Engineering a nanobody against Podospora NADH-ubiquinone oxidoreductase

The site on this target, NADH-ubiquinone oxidoreductase from Podospora, posed a problem of mixed chemistry. Hydrophobic side chains lay among charged and polar groups on helices, strands and a loop, and a binder had to cover the former without leaving the latter short of partners. All structures and binding outcomes here are predictions drawn from a modelled interface, not measurements.

Target sequence, possibly one domain of the protein: MSGRYAFAKGLKEVRFLFCQTGEHSAATRSFLSRAYPIMKKNNPSTPIMLREAQGTLPKIYARYGLGQEKSQSLEGLSDKQIEDAVTQLVKNETS

Starting nanobody: DVQLQASGGGSVQAGGSLRLSCVASQNIEGLLFVGWYRQVPGSQRERVALILHDQIRYAGSVEGRFTISRDNAKNSIYLQMNNLKPEDSAVYYCRAGSATSYWGQGTQVTVSS

Residues are numbered sequentially along each chain, not by an antibody scheme. At the start, the binder's CDR1 lay against target Phe18, Gln20 and the helix around Ser33. CDR2 reached from target Tyr36 to the strand running from Ile48 to Glu52, and CDR3 met the helix near target Arg29. Each trial altered the best design so far, called the template, and was compared with it.

Trial 1. For the p.Leu52Ile variant, predicted affinity declined. Binder Leu52, in CDR2, had rested against target Phe18 and Leu50. Isoleucine is similarly hydrophobic but branches nearer the backbone, so shape may have mattered, although the variant could not be placed reliably on the target. The template kept leucine.

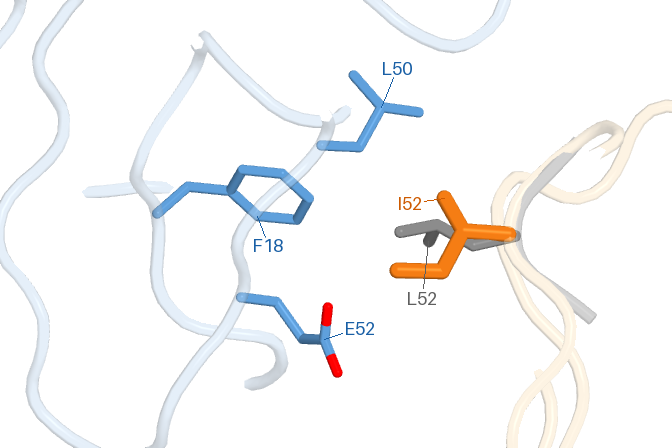
The p.Leu52Ile change, with the old side chain in gray, the new one in orange and target Phe18, Leu50 and Glu52 in blue. Only one of the repeated predictions is pictured each time, with dashes for its possible hydrogen bonds; the text goes by what most predictions agree on, which may be fewer bonds.

Trial 2. In the p.Asp54Gly variant, modelled recognition of the target was poorer. Asp54 of CDR2 had both touched and hydrogen-bonded to target Tyr36. Glycine has no side chain for either role and may also have loosened the loop, but no dependable binding geometry emerged to show this. Aspartate was retained.

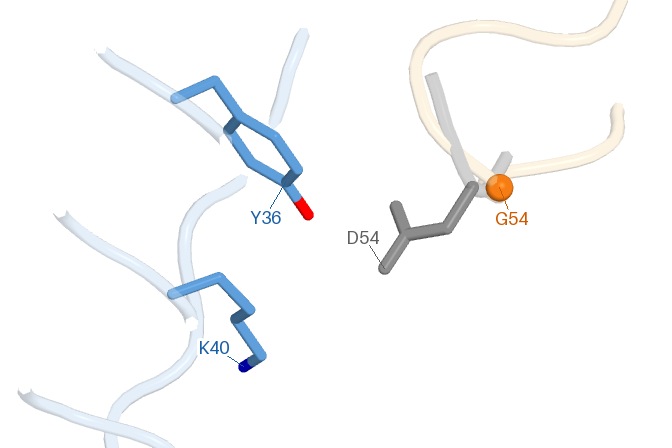
The p.Asp54Gly change beside target Tyr36 and Lys40.

Trial 3. Following p.Phe33Pro, computed affinity increased greatly relative to the template. Phe33 of CDR1 had leaned on target Gln20, whereas proline only grazed Gln20 and Arg29. The backbone of binder Leu32 gained a hydrogen bond to target Ser33, binder Leu50 met target Glu52, and binder Tyr37 traded its hydrogen bond to target Gln20 for packing. Binder Leu32 and Leu52 lost some hydrophobic contact. Removing the ring perhaps let the binder settle differently, and this variant became the template.

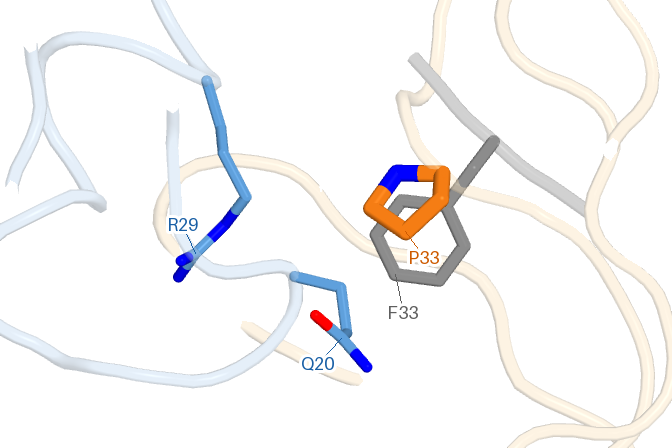
The p.Phe33Pro change beside target Gln20 and Arg29.

Trial 4. In silico, p.Leu32Phe + p.Pro33Leu + p.Arg95Phe raised affinity substantially. In CDR1, Phe32 covered target Phe18, Leu32, Ser33 and Leu50, while Leu33 reached target Phe18 and Gln20. In CDR3, Arg95 had bonded to the backbone of target Gln20 but sat near the like charge of target Arg29; Phe95 lay against target Gln20 and Thr21 without that repulsion. Binder Tyr37 also regained its hydrogen bond. This trial alone could not apportion the credit, and all three changes were carried forward.

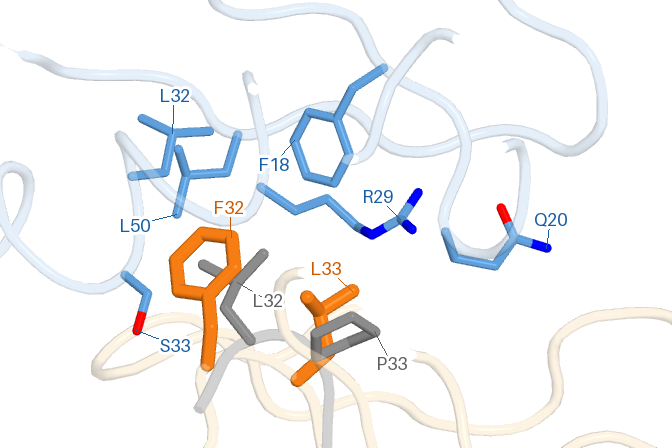
The p.Leu32Phe + p.Pro33Leu changes among target Phe18, Gln20, Leu32, Ser33 and Leu50.

Trial 5. Under p.Phe32Ile + p.Asp54Glu + p.Phe95Arg, interaction with the target was predicted to be strongly disfavoured. The changes removed a ring from the patch around target Phe18, lengthened the acid that had bonded to target Tyr36, and restored a positive charge to CDR3. With no trustworthy model of the complex, the cause remained open. The template stood.

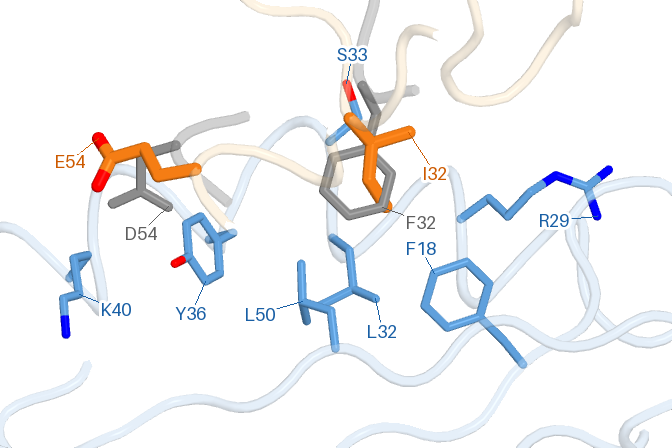
The p.Phe32Ile + p.Asp54Glu changes with target Phe18, Leu32, Ser33 and Tyr36.

Trial 6. Where p.Asp54Pro was made, predicted affinity fell steeply. Proline still touched target Tyr36 but could not hydrogen-bond to it, and binder His53 lost its contact with the same ring. Together with the glycine result, this suggested that the aspartate's polar bond, or the turn it supported, held CDR2 against the helix. The change was dropped.

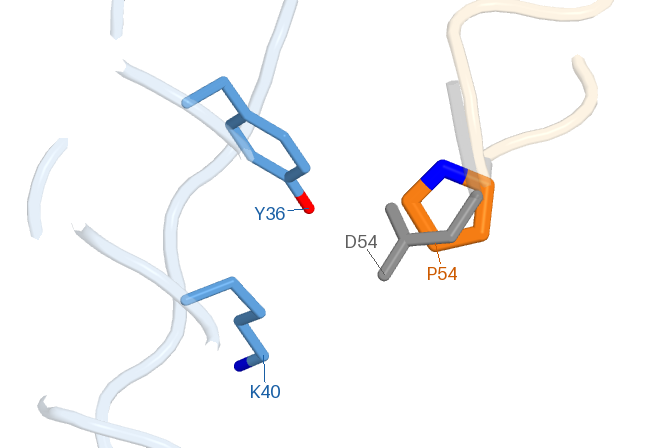
The p.Asp54Pro change beside target Tyr36 and Lys40.

Trial 7. For the p.Arg57Asp variant, computed affinity declined sharply. Arg57 of CDR2 had formed a salt bridge with target Glu52, bonded to its backbone, and lain along target Arg51 despite their like charges. Aspartate made no lasting contact, and binder Tyr37, Arg47 and Phe95 lost interactions too. A short acid probably lacked both the reach and the charge to engage the glutamate, and arginine stayed.

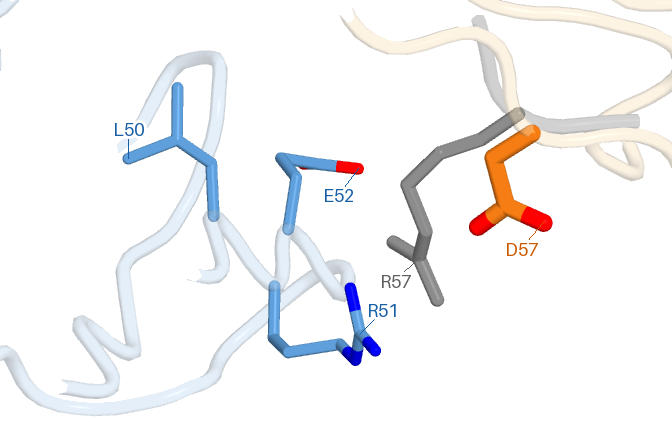
The p.Arg57Asp change beside target Leu50, Arg51 and Glu52.

Trial 8. In the p.Phe32Leu variant, predicted recognition was essentially intact. Leucine still covered target Phe18, Leu32 and Ser33, touching target Arg29 in place of Leu50. An aromatic ring therefore seemed dispensable here, and the gain in trial 4 more likely arose at binder position 33, position 95 or both. The template kept Phe32.

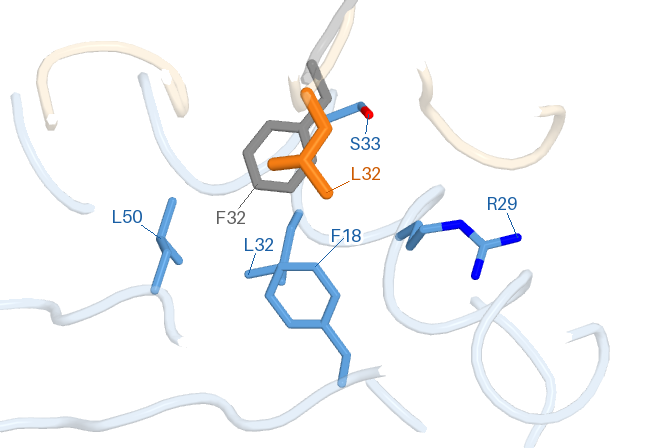
The p.Phe32Leu change among target Phe18, Arg29, Leu32, Ser33 and Leu50.

Trial 9. Following p.Leu50Arg + p.Asp54Gln + p.Gln55Met, modelled affinity decreased relative to the template. Binder Arg50 gained a salt bridge to target Glu52 and a hydrogen bond to the backbone of target Leu50. However, binder Gln54 let go of target Tyr36, and Met55 offered only packing where Gln55 had bonded to that tyrosine and to the backbone of target Ile48 and Leu50. The losses may have outweighed the gains, and none of these CDR2 changes was kept.

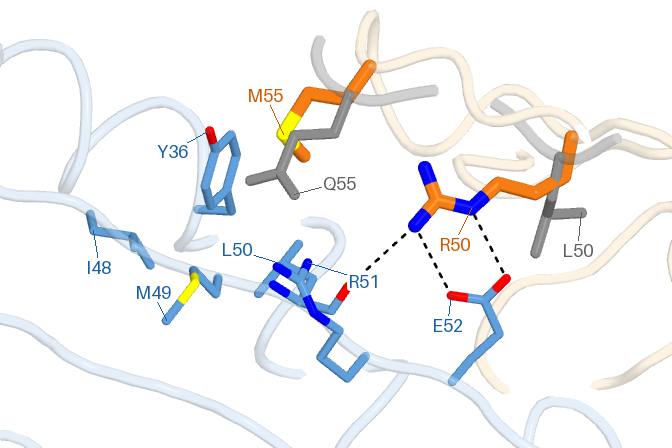
The p.Leu50Arg + p.Gln55Met changes with target Tyr36, Ile48, Leu50 and Glu52.

Trial 10. In silico, p.Thr100Arg raised affinity for the target. Neither threonine nor arginine at this CDR3 position touched the target consistently, and binder Ser101 lost a hydrogen bond to the backbone of target Gln20. The contacts thus did not explain the gain. Arg100 entered the template.

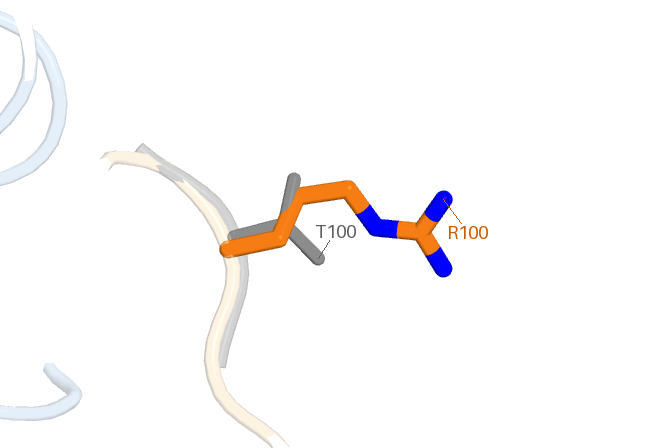
The p.Thr100Arg change, with no target residue near enough to be drawn.

Trial 11. Under p.Leu50Arg alone, interaction was predicted to be disfavoured. Leucine had simply rested on target Glu52, while arginine again added a salt bridge to it and a bond to the strand backbone. In exchange, binder Leu33, Tyr37 and Arg47 lost packing against target Phe18, Gln20 and Glu52, respectively. The longer side chain apparently cost its neighbours more than it contributed, and leucine remained.

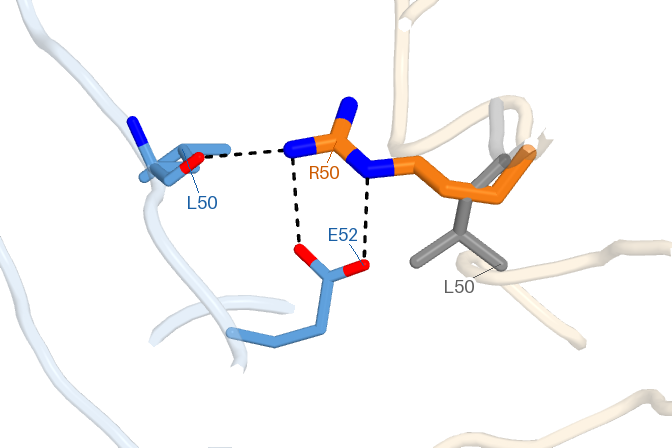
The p.Leu50Arg change beside target Leu50 and Glu52.

Trial 12. Where p.His53Leu + p.Gln55Ile + p.Ser101Gln was made, expected affinity dropped markedly. Binder His53 had bonded to the backbone of target Leu32, and binder Gln55 to target Tyr36 and the strand backbone, whereas binder Ser101 had only brushed the target loop. Aliphatic side chains cannot supply those bonds, which was a plausible cause, but the variant's placement was too uncertain to confirm it. The template was unchanged.

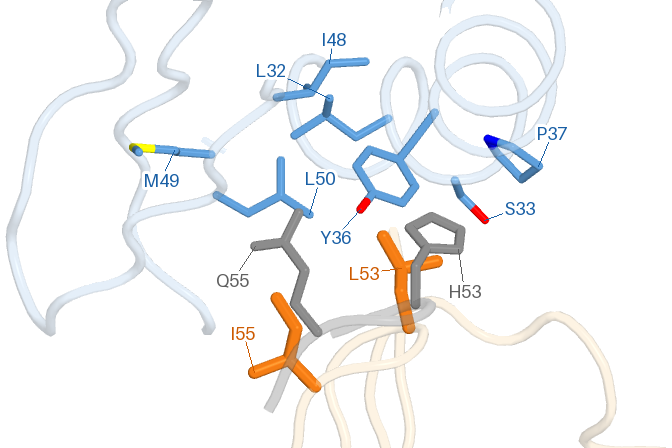
The p.His53Leu + p.Gln55Ile changes with target Leu32, Tyr36, Pro37, Ile48 and Leu50.

Trial 13. For the p.Leu52Ile + p.Phe95Asn + p.Ser101Asp variant, predicted affinity declined severely. No reliable complex was obtained. Isoleucine at binder position 52 had already been unfavourable alone, and losing the ring that covered target Gln20 and Thr21, or adding an acid near them, may have compounded the harm. All three changes were discarded.

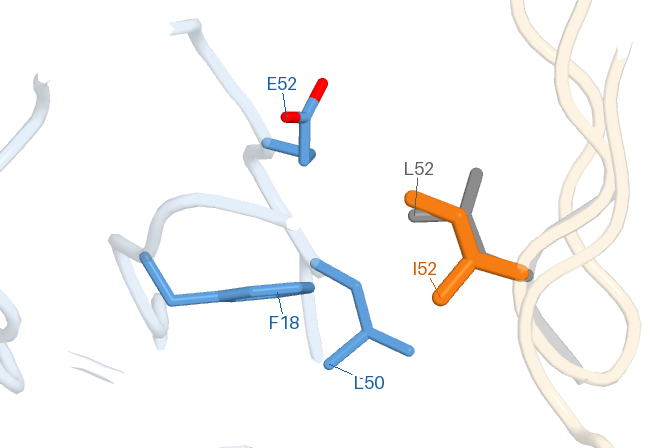
The p.Leu52Ile change beside target Phe18, Leu50 and Glu52.

Trial 14. In the p.Phe95Arg variant, computed recognition was much poorer. Arginine bonded to the backbone of target Gln20 but gave up the contact with target Thr21, and binder Leu33 came away from target Phe18. This reversion isolated the value of Phe95, which was retained. A flat, neutral ring presumably fitted the target loop better than a flexible cation that is costly to strip of water.

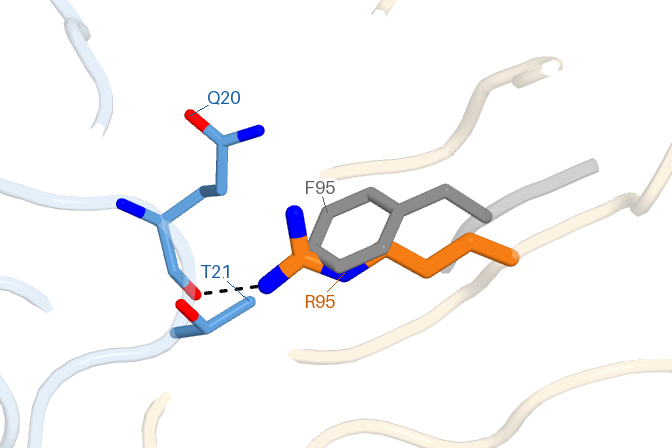
The p.Phe95Arg change beside target Gln20 and Thr21.

Trial 15. Following p.Leu52Lys + p.Phe95Gly + p.Ser98Asp, modelled affinity decreased far below that of the template. Binder Lys52 kept contact with target Leu50, bonded to its backbone and formed a salt bridge with target Glu52. Meanwhile, binder Gly95 left the target loop uncovered, and binder Asp98 lacked the serine's hydrogen bonds to target Arg29 and Ser33. The CDR3 losses could have accounted for the result, though the lysine was not cleared of blame. The template stood.

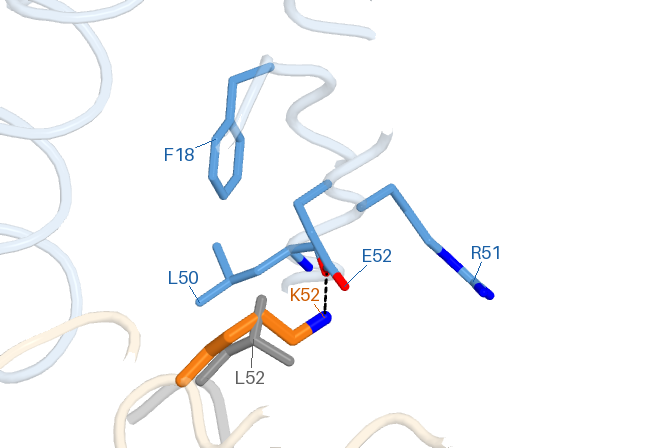
The p.Leu52Lys change among target Phe18, Leu50, Arg51 and Glu52.

Trial 16. In silico, p.Ser98Tyr lowered affinity considerably. Tyrosine preserved the bond from the CDR3 backbone to target Arg29 but replaced the hydrogen bond to target Ser33 with simple contact. Binder His53 lost its bond to the helix backbone, and binder Ala99 parted from target Ser30. The bulky ring probably hindered a close approach to the helix, and serine was kept.

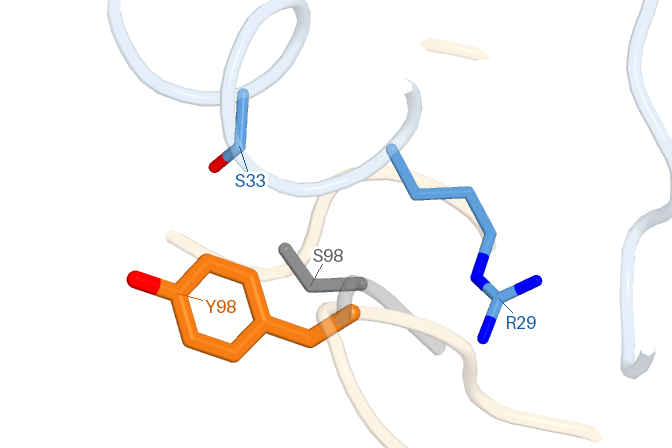
The p.Ser98Tyr change beside target Arg29 and Ser33.

Trial 17. Under p.Phe32Ile + p.Leu52Arg + p.Arg57Ser, interaction was predicted to be heavily disfavoured. Binder Ile32 no longer reached target Phe18 or Arg29, and binder Ser57 lost the arginine's hold on target Arg51 and Glu52. Binder Arg52 made its own salt bridge to that glutamate, but close to the positive charge of target Arg51. The relocated charge seemingly could not offset the losses, and the changes were not adopted.

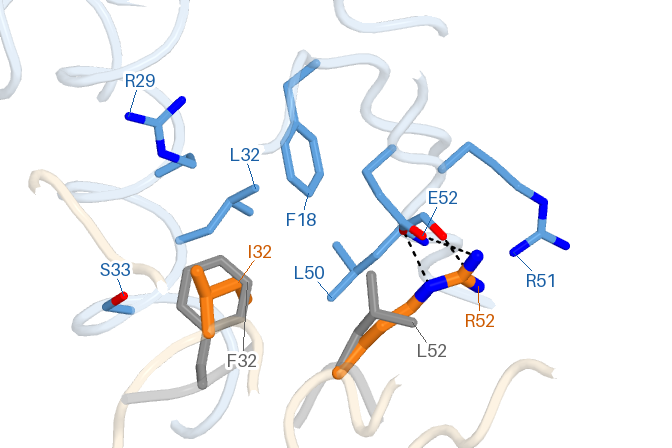
The p.Phe32Ile + p.Leu52Arg changes with target Phe18, Leu32, Leu50, Arg51 and Glu52.

The best design was the template from trial 10, which differed from the start by p.Leu32Phe + p.Phe33Leu + p.Arg95Phe + p.Thr100Arg. It was predicted to bind far better than the starting nanobody, and its interface was modelled with confidence.

Final nanobody: DVQLQASGGGSVQAGGSLRLSCVASQNIEGLFLVGWYRQVPGSQRERVALILHDQIRYAGSVEGRFTISRDNAKNSIYLQMNNLKPEDSAVYYCFAGSARSYWGQGTQVTVSS

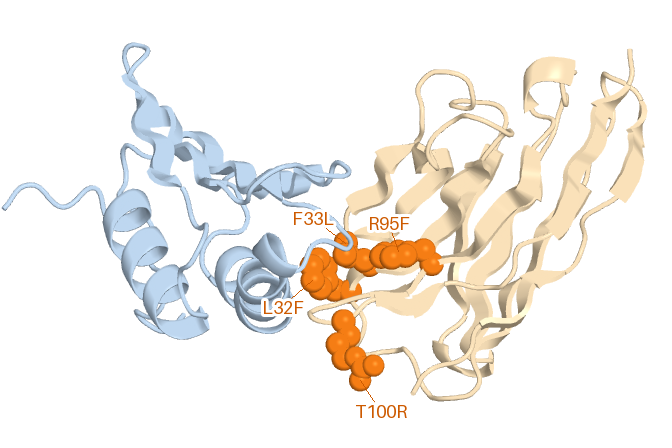
The final complex, with the target in pale blue, the binder in pale orange and side chains that differ from the start as orange spheres.

For this target, the predictions favoured a hydrophobic centre with a polar rim. At the centre, they preferred phenylalanine or leucine at binder position 32 over target Phe18, and phenylalanine at 95 against target Gln20 and Thr21. Leucines at binder positions 33, 50 and 52 completed the packing, although Leu33 was never tested alone. At the rim, they favoured binder Asp54 bonding to target Tyr36, a long cation at 57 for target Glu52, and a small hydroxyl side chain at 98 for target Ser33. The hydrogen bonds of binder His53 and Gln55 also seemed worth keeping, on the evidence of combined changes only, while Arg100 helped for no visible reason. The predictions argued against isoleucine at binder position 52, glycine or proline at 54, arginine at 95, bulk at 98, and extra salt bridges to target Glu52 bought at the expense of existing contacts.